User: The target is a nitroreductase domain-containing protein from Sutterella.

Target sequence: MNSMLELVKHRYTAKRYDVNKPISDETLNDLLEVLRLSPSSVNIQPWHFYALKTKEALHAIRPAVKDFNLERTEHAPVIIVFAIEKHLDDAYVHRLMAQEAADGRFRGQFADPEFAAKLEAFRCASVKAYCSGADRGECWAANQCHIALGFLLLAAAGMGVDATTLGGMHFEKVDEILGLAAKGQKSVMACALGYRSSDDWNADAPKSRFPLDAVATIL

Starting minibinder: MEEFYEGLDELFDEWKEKGISVSEAFDQLMELLDEYGLSPEKNPGLANEATGHFMQNVQEYEDEQQ

Here is the predicted structure of the unmutated complex.
Amino acid sequence: MNSMLELVKHRYTAKRYDVNKPISDETLNDLLEVLRLSPSSVNIQPWHFYALKTKEALHAIRPAVKDFNLERTEHAPVIIVFAIEKHLDDAYVHRLMAQEAADGRFRGQFADPEFAAKLEAFRCASVKAYCSGADRGECWAANQCHIALGFLLLAAAGMGVDATTLGGMHFEKVDEILGLAAKGQKSVMACALGYRSSDDWNADAPKSRFPLDAVATIL
Amino acid sequence: MEEFYEGLDELFDEWKEKGISVSEAFDQLMELLDEYGLSPEKNPGLANEATGHFMQNVQEYEDEQQ
Repeated sequence: MNSMLELVKHRYTAKRYDVNKPISDETLNDLLEVLRLSPSSVNIQPWHFYALKTKEALHAIRPAVKDFNLERTEHAPVIIVFAIEKHLDDAYVHRLMAQEAADGRFRGQFADPEFAAKLEAFRCASVKAYCSGADRGECWAANQCHIALGFLLLAAAGMGVDATTLGGMHFEKVDEILGLAAKGQKSVMACALGYRSSDDWNADAPKSRFPLDAVATIL
Repeated sequence: MEEFYEGLDELFDEWKEKGISVSEAFDQLMELLDEYGLSPEKNPGLANEATGHFMQNVQEYEDEQQ
């Protein structure tokens, strides 16, 4: 039986990509849809995903790739940059709730404008609390992006797409190249996507994890 | 915390039986949260969970009345 567990057993961090195997637009759009549909704390969705797929975009980001990641990103047809929204303010919460209303999340008495205003004030207060620490909620937002990364990695495996999580980027330079500061955004991680080359040296490495009883307890 | 959950149950019953609006019930929910230190400013995680639970109970009751 091919299960999600079998996908997790067999996927791995690709280190070399086949230059002759692009990702189709349909597959890329499906993977972006997976990212969009990922869950987040209080549905905050504090992310923007940049899919770098053109030769021009991929070349432009090269100065931000740390040296040890150059080989493992060479020939990847797509790099996804995960950015956070830095300004999770009252206007942001308003837009979020407008989208939730449009999607049918508020019906019956919950559609009443007086109630909606009170719920919005409540959510604004809770989001301000999440963002009240010294980093103004950037860690909280980045944690949500890691949830979306988990969804992406498993979905990619299910579609036969190989992936490389990229923490080894000069993220300040990524921000400069993509102009993220002007958009109120900040990059926090990246992921290369593609199809492994036949000479990818990491394909045959055994997967290594702590034993189950070292990392999980059933109570 | 057991007293808090009892307060939630009482609020749901008051909404159901006394016919106060969801908006009025929400005001009372905010007062209850504040009383127990669970306001969204102090404990956004538990505040969101409690509020979601209340709203779910209201929706389920209304669905059953059809």

Every structure and outcome here is computed, and none is confirmed by experiment. What does V22→W/L33→A do to the binder?

Reply: Predicted affinity falls sharply, and the variant has no reliable docked position. In the starting design, V22 on helix 2 nestles against the target's Q109, F110 and F115, while L33 only grazes target F122. Tryptophan may overcrowd that site, or alanine may weaken the binder's fold.

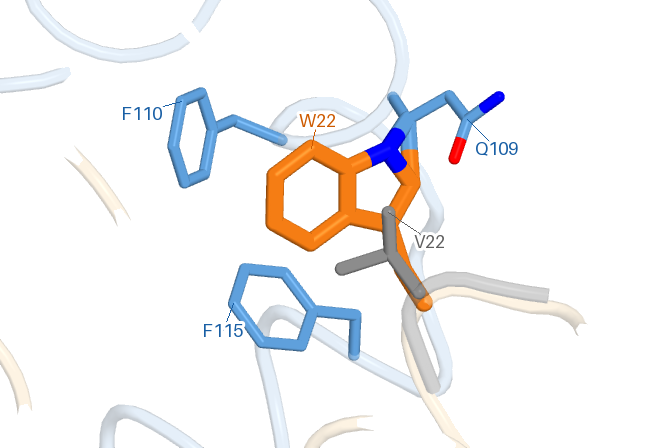
V22→W beside target Q109, F110 and F115, with the old side chain gray, the new one orange and target residues blue. Only one of the repeated predictions is pictured each time, with dashes for its possible hydrogen bonds; the discussion ignores those that don't recur across predictions.

User: What about W15→Y/G45→D?

Reply: Predicted affinity rises, making this the current lead. On helix 1, tryptophan only brushes target Q109, whereas tyrosine hydrogen-bonds to it. On helix 3, glycine offers target Y130 just a backbone hydrogen bond, while aspartate both hydrogen-bonds and rests against it. Both target residues have polar ends, so either swap could help.

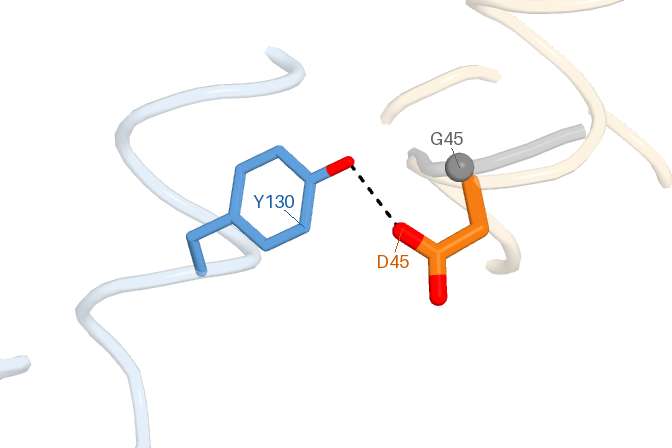
G45→D beside target Y130.

User: And T51→N/E62→M?

Reply: This pair raises predicted affinity and becomes the current lead. Position 51 touches target F122 either way. E62 hardly reaches target Q109, but methionine lies across G108, Q109 and F110, plausibly because a flexible nonpolar chain suits that aromatic edge. Binder Y15 also settles against Q109. The gain comes despite losing V22's backbone hydrogen bond to target Q109, N48's contact with F122 and D63's salt bridge to R107.

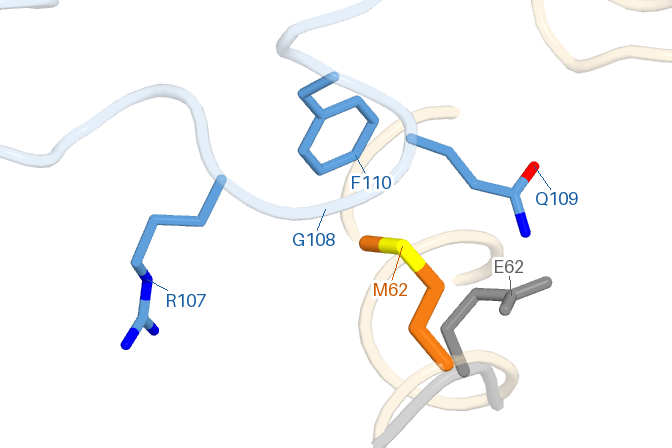
E62→M beside target R107, G108, Q109 and F110.

User: How does E2→Q/G7→R/N57→G fare?

Reply: Predicted affinity holds about level, so the current lead stays. None of these positions touches the target consistently, before or after. Binder Y15 loses its packing against target Q109 at no evident cost.

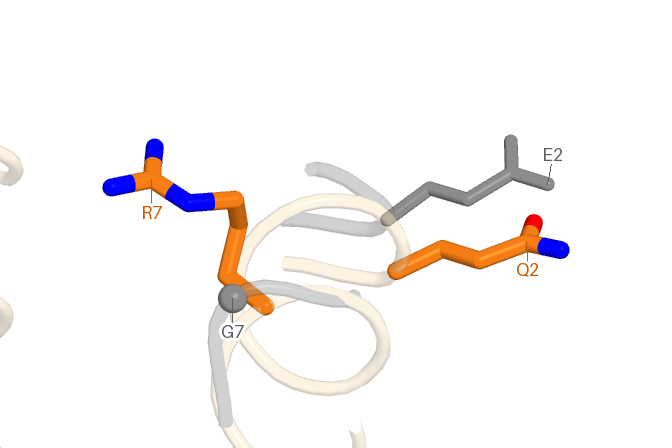
E2→Q and G7→R, with no target residue close enough to draw.

User: What happens with M30→L/G52→D/H53→Y?

Reply: There is little change in predicted affinity, and the swaps are not kept. Leucine on helix 2 provides a nonpolar surface for target F122, as methionine does. Binder positions 52 and 53 make no lasting contact with the target in either form.

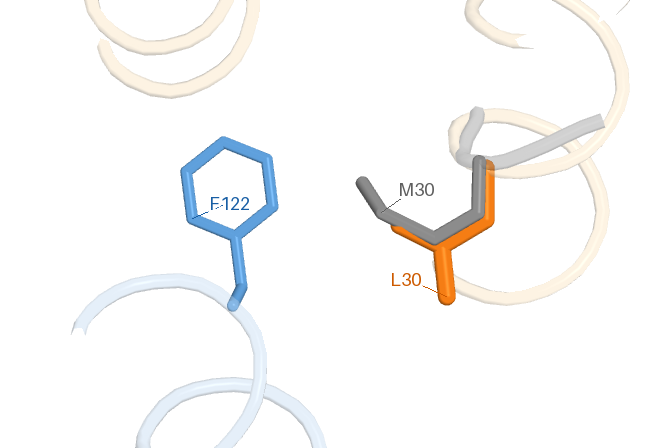
M30→L beside target F122.

User: And Y5→W/M62→L?

Reply: Predicted affinity falls, leaving the current lead in place. Position 5 stays off the interface. Leucine at 62 keeps target Q109 but loses G108 and F110, and binder Y15 no longer packs against Q109. A shorter, branched chain may lack methionine's reach.

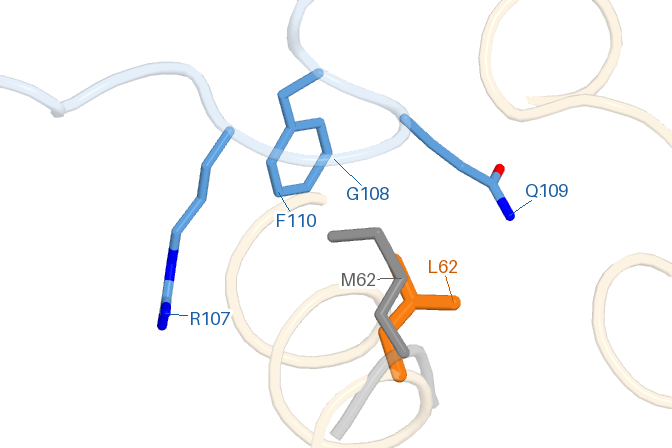
M62→L beside target R107, G108, Q109 and F110.

User: What does F26→L/E41→R do?

Reply: It brings a steep fall in predicted affinity, with no dependable binding pose. In the current lead, F26 on helix 2 fits among target F115, K118, L119 and F122, and E41 in a loop touches target A125. Leucine may underfill that largely hydrophobic patch, though the charge reversal at 41 could also matter.

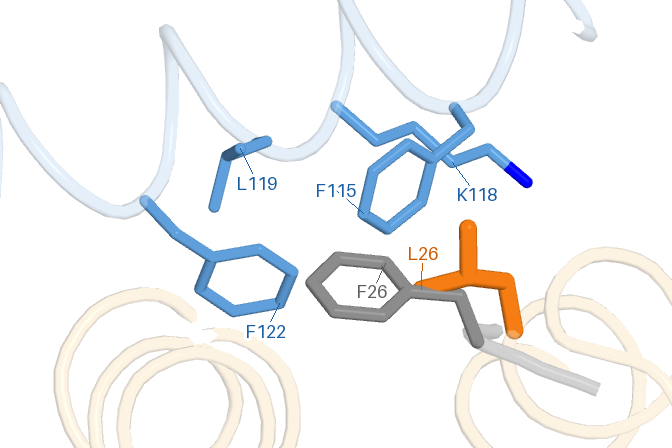
F26→L beside target F115, K118, L119 and F122.

User: How about V58→A/M62→F?

Reply: Predicted affinity falls, so both swaps are dropped. Alanine still meets target F110, with less surface to offer. Phenylalanine at 62, like leucine, reaches only target Q109, suggesting that hydrophobicity alone is insufficient there. Binder V22 regains its backbone hydrogen bond to Q109, but Y15 loses its hold on that residue.

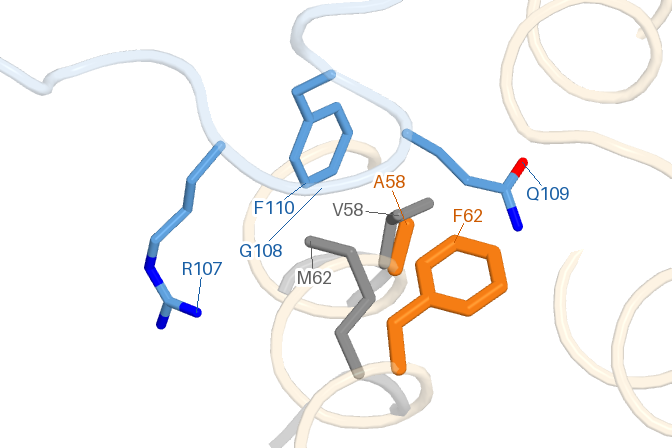
M62→F and V58→A beside target R107, G108, Q109 and F110.

User: And L33→I/E41→M?

Reply: This lowers predicted affinity and is set aside. Position 33 still skims target F122, and position 41 still touches target A125, so the contacts leave the drop unexplained.

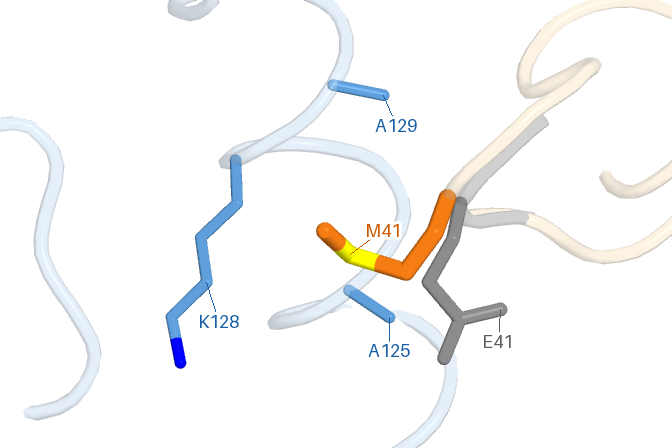
E41→M beside target A125, K128 and A129.

User: What comes of G7→R/F12→L/M30→L?

Reply: Predicted affinity rises, and all three enter the current lead. Positions 7 and 12 on helix 1 have no stable target contact, and L30 preserves the packing on target F122. Binder N48 gains a hydrogen bond to target Y130, perhaps through a small shift of the helices. The swaps at 7 and 30 appear earlier in neutral variants, which hints at F12→L without isolating it.

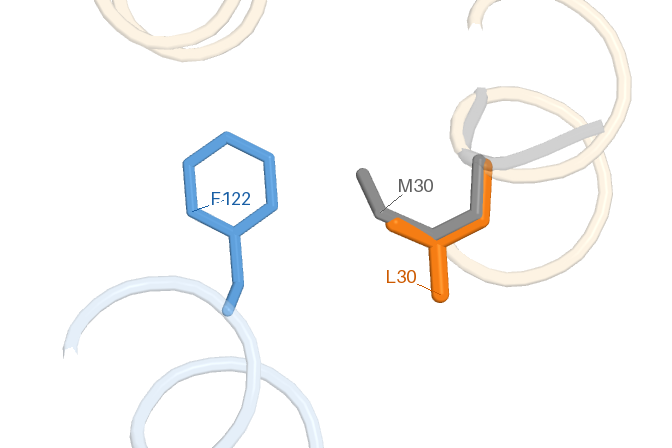
M30→L beside target F122.

User: What about Y15→W/D45→F/M62→D?

Reply: Predicted affinity falls a long way, and the current lead stands. Positions 15 and 45 lose their hydrogen bonds to target Q109 and Y130, respectively, and now scarcely touch them. Aspartate at 62 hydrogen-bonds to Q109 but gives up G108 and F110. Binder N48 switches its hydrogen bond from target Y130 to S126. Both ends of the interface appear to loosen.

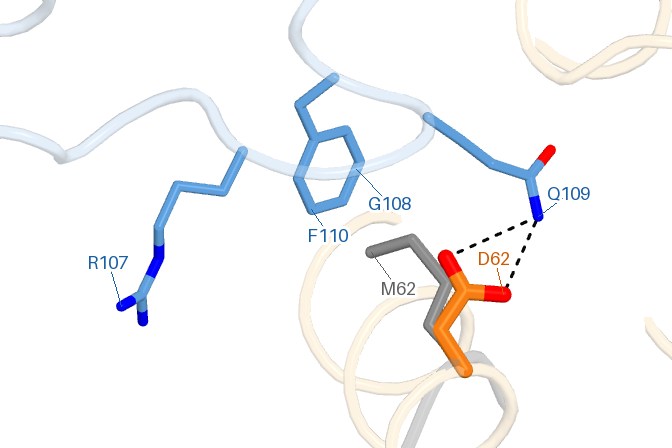
M62→D beside target R107, G108, Q109 and F110.

User: And D27→Y/V58→I?

Reply: A large fall in predicted affinity rules this variant out. Tyrosine on helix 2 still touches target K118, but being uncharged it cannot keep aspartate's salt bridge. Isoleucine retains valine's contact with target F110. The missing charge pair is the likelier cause, although the extra bulk at 58 may contribute.

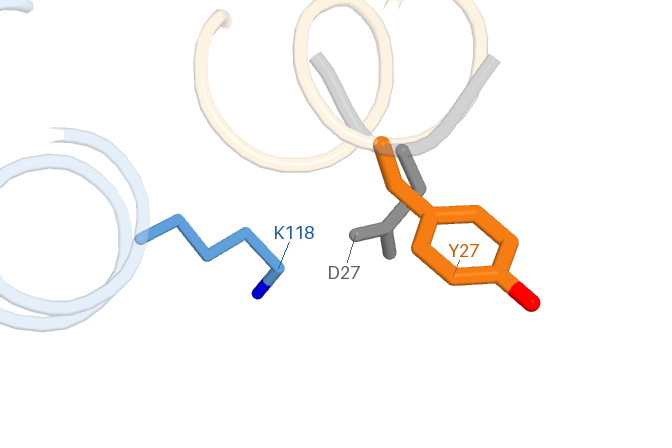
D27→Y beside target K118.

User: How does P44→R/A47→I turn out?

Reply: Predicted affinity falls heavily, and the variant finds no trustworthy placement. In the current lead, P44 near the start of helix 3 sits against target S126, A129 and Y130, and A47 against F122. Larger side chains probably prevent such a close approach.

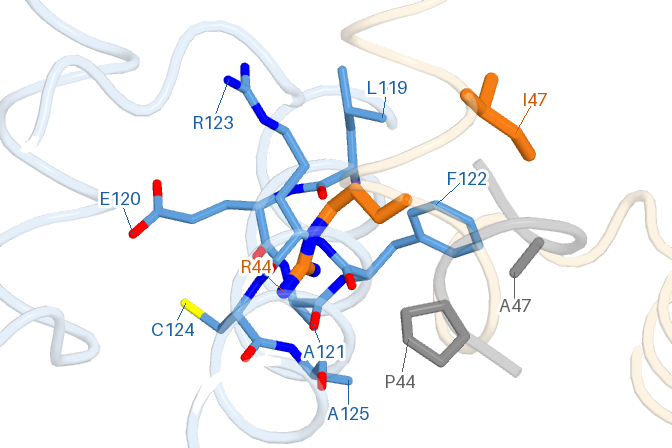
P44→R and A47→I laid onto the earlier design's pose, near target F122, R123, C124 and A125.

User: What about E41→K/A47→R/F54→E?

Reply: Predicted affinity falls far here too, with the binding position uncertain. The original side chains touch target A125 and F122 and graze F115, respectively. Arginine may crowd F122, and glutamate replaces a helix 3 aromatic that may support the binder's core. The three effects cannot be separated.

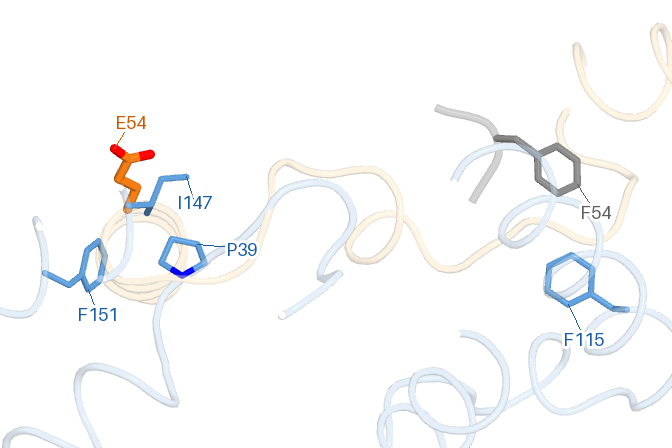
F54→E laid onto the earlier design's pose, near target P39, F115, I147 and F151.

User: And S23→D/N48→E/Q59→L?

Reply: The fall in predicted affinity is severe, and no pose is convincing. In the current lead, S23 hydrogen-bonds to target K118 and touches E114 and F115. N48 touches target V42 and hydrogen-bonds to Y130, while Q59 leans on target F110. Aspartate might be repelled by E114, and glutamate may fit poorly beside nonpolar V42.

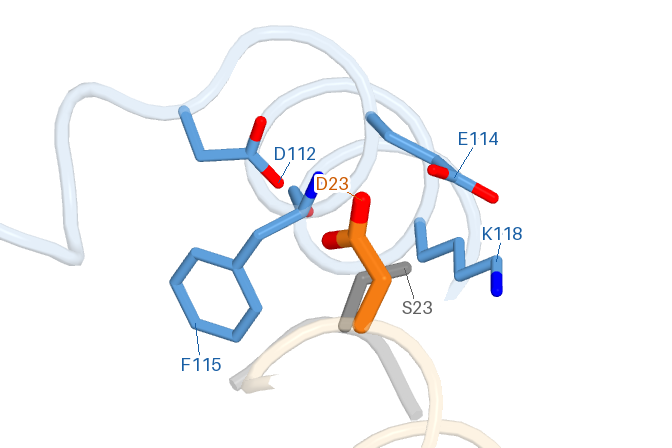
S23→D laid onto the earlier design's pose, near target D112, E114, F115 and K118.

User: What does D27→A/M55→E do?

Reply: Predicted affinity falls steeply, so the current lead is unchanged. Alanine touches target K118 without a salt bridge. M55 on helix 3 spans target F110, F115 and L119, whereas glutamate keeps only F110, and binder N48 loses target V42. Removing a charge pair and placing a charge against a greasy patch are both plausible costs.

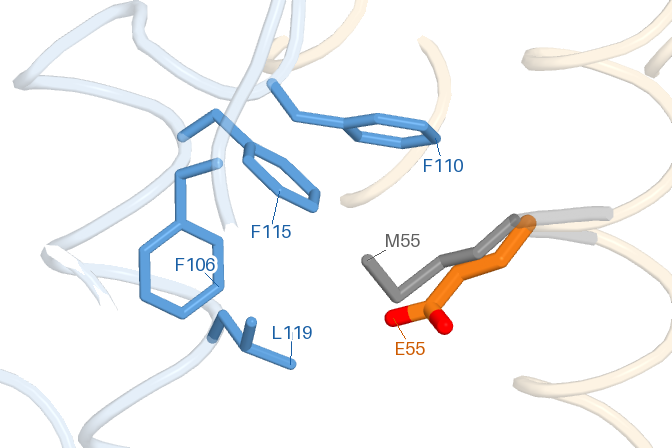
M55→E beside target F106, F110, F115 and L119.

User: Which design is best overall, and what does this target want?

Reply: The best carries G7→R/F12→L/W15→Y/M30→L/G45→D/T51→N/E62→M. Its predicted affinity is far above the starting design's, and its modelled interface is confident.

Final sequence: MEEFYERLDELLDEYKEKGISVSEAFDQLLELLDEYGLSPEKNPDLANEANGHFMQNVQEYMDEQQ

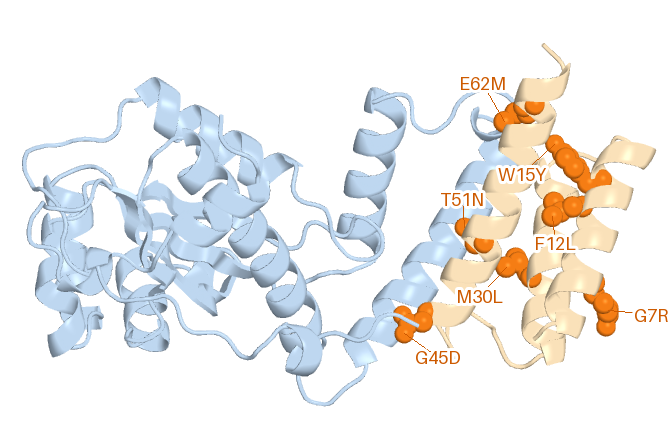
The final complex, with the target pale blue, the binder pale orange and side chains that differ from the start as orange spheres.

The predictions favor well-fitted nonpolar side chains over the target's F110, F115, L119 and F122: valine at binder positions 22 and 58, phenylalanine at 26, methionine at 55, and leucine or methionine at 30. Methionine at 62 extends that cover to target G108 and Q109, with broader contact than leucine, phenylalanine or either acid.

Around this patch they favor polar partners: binder Y15 for target Q109, S23 and negatively charged D27 for K118, and D45 and N48 for Y130. Compact P44 and A47 appear to let helix 3 lie close.

The predictions argue against extra bulk at 22, 44 or 47, a smaller residue at 26, charge at 54 or 55, and replacing D27 or E41. Because every variant combines swaps, each of these single-position preferences remains an inference.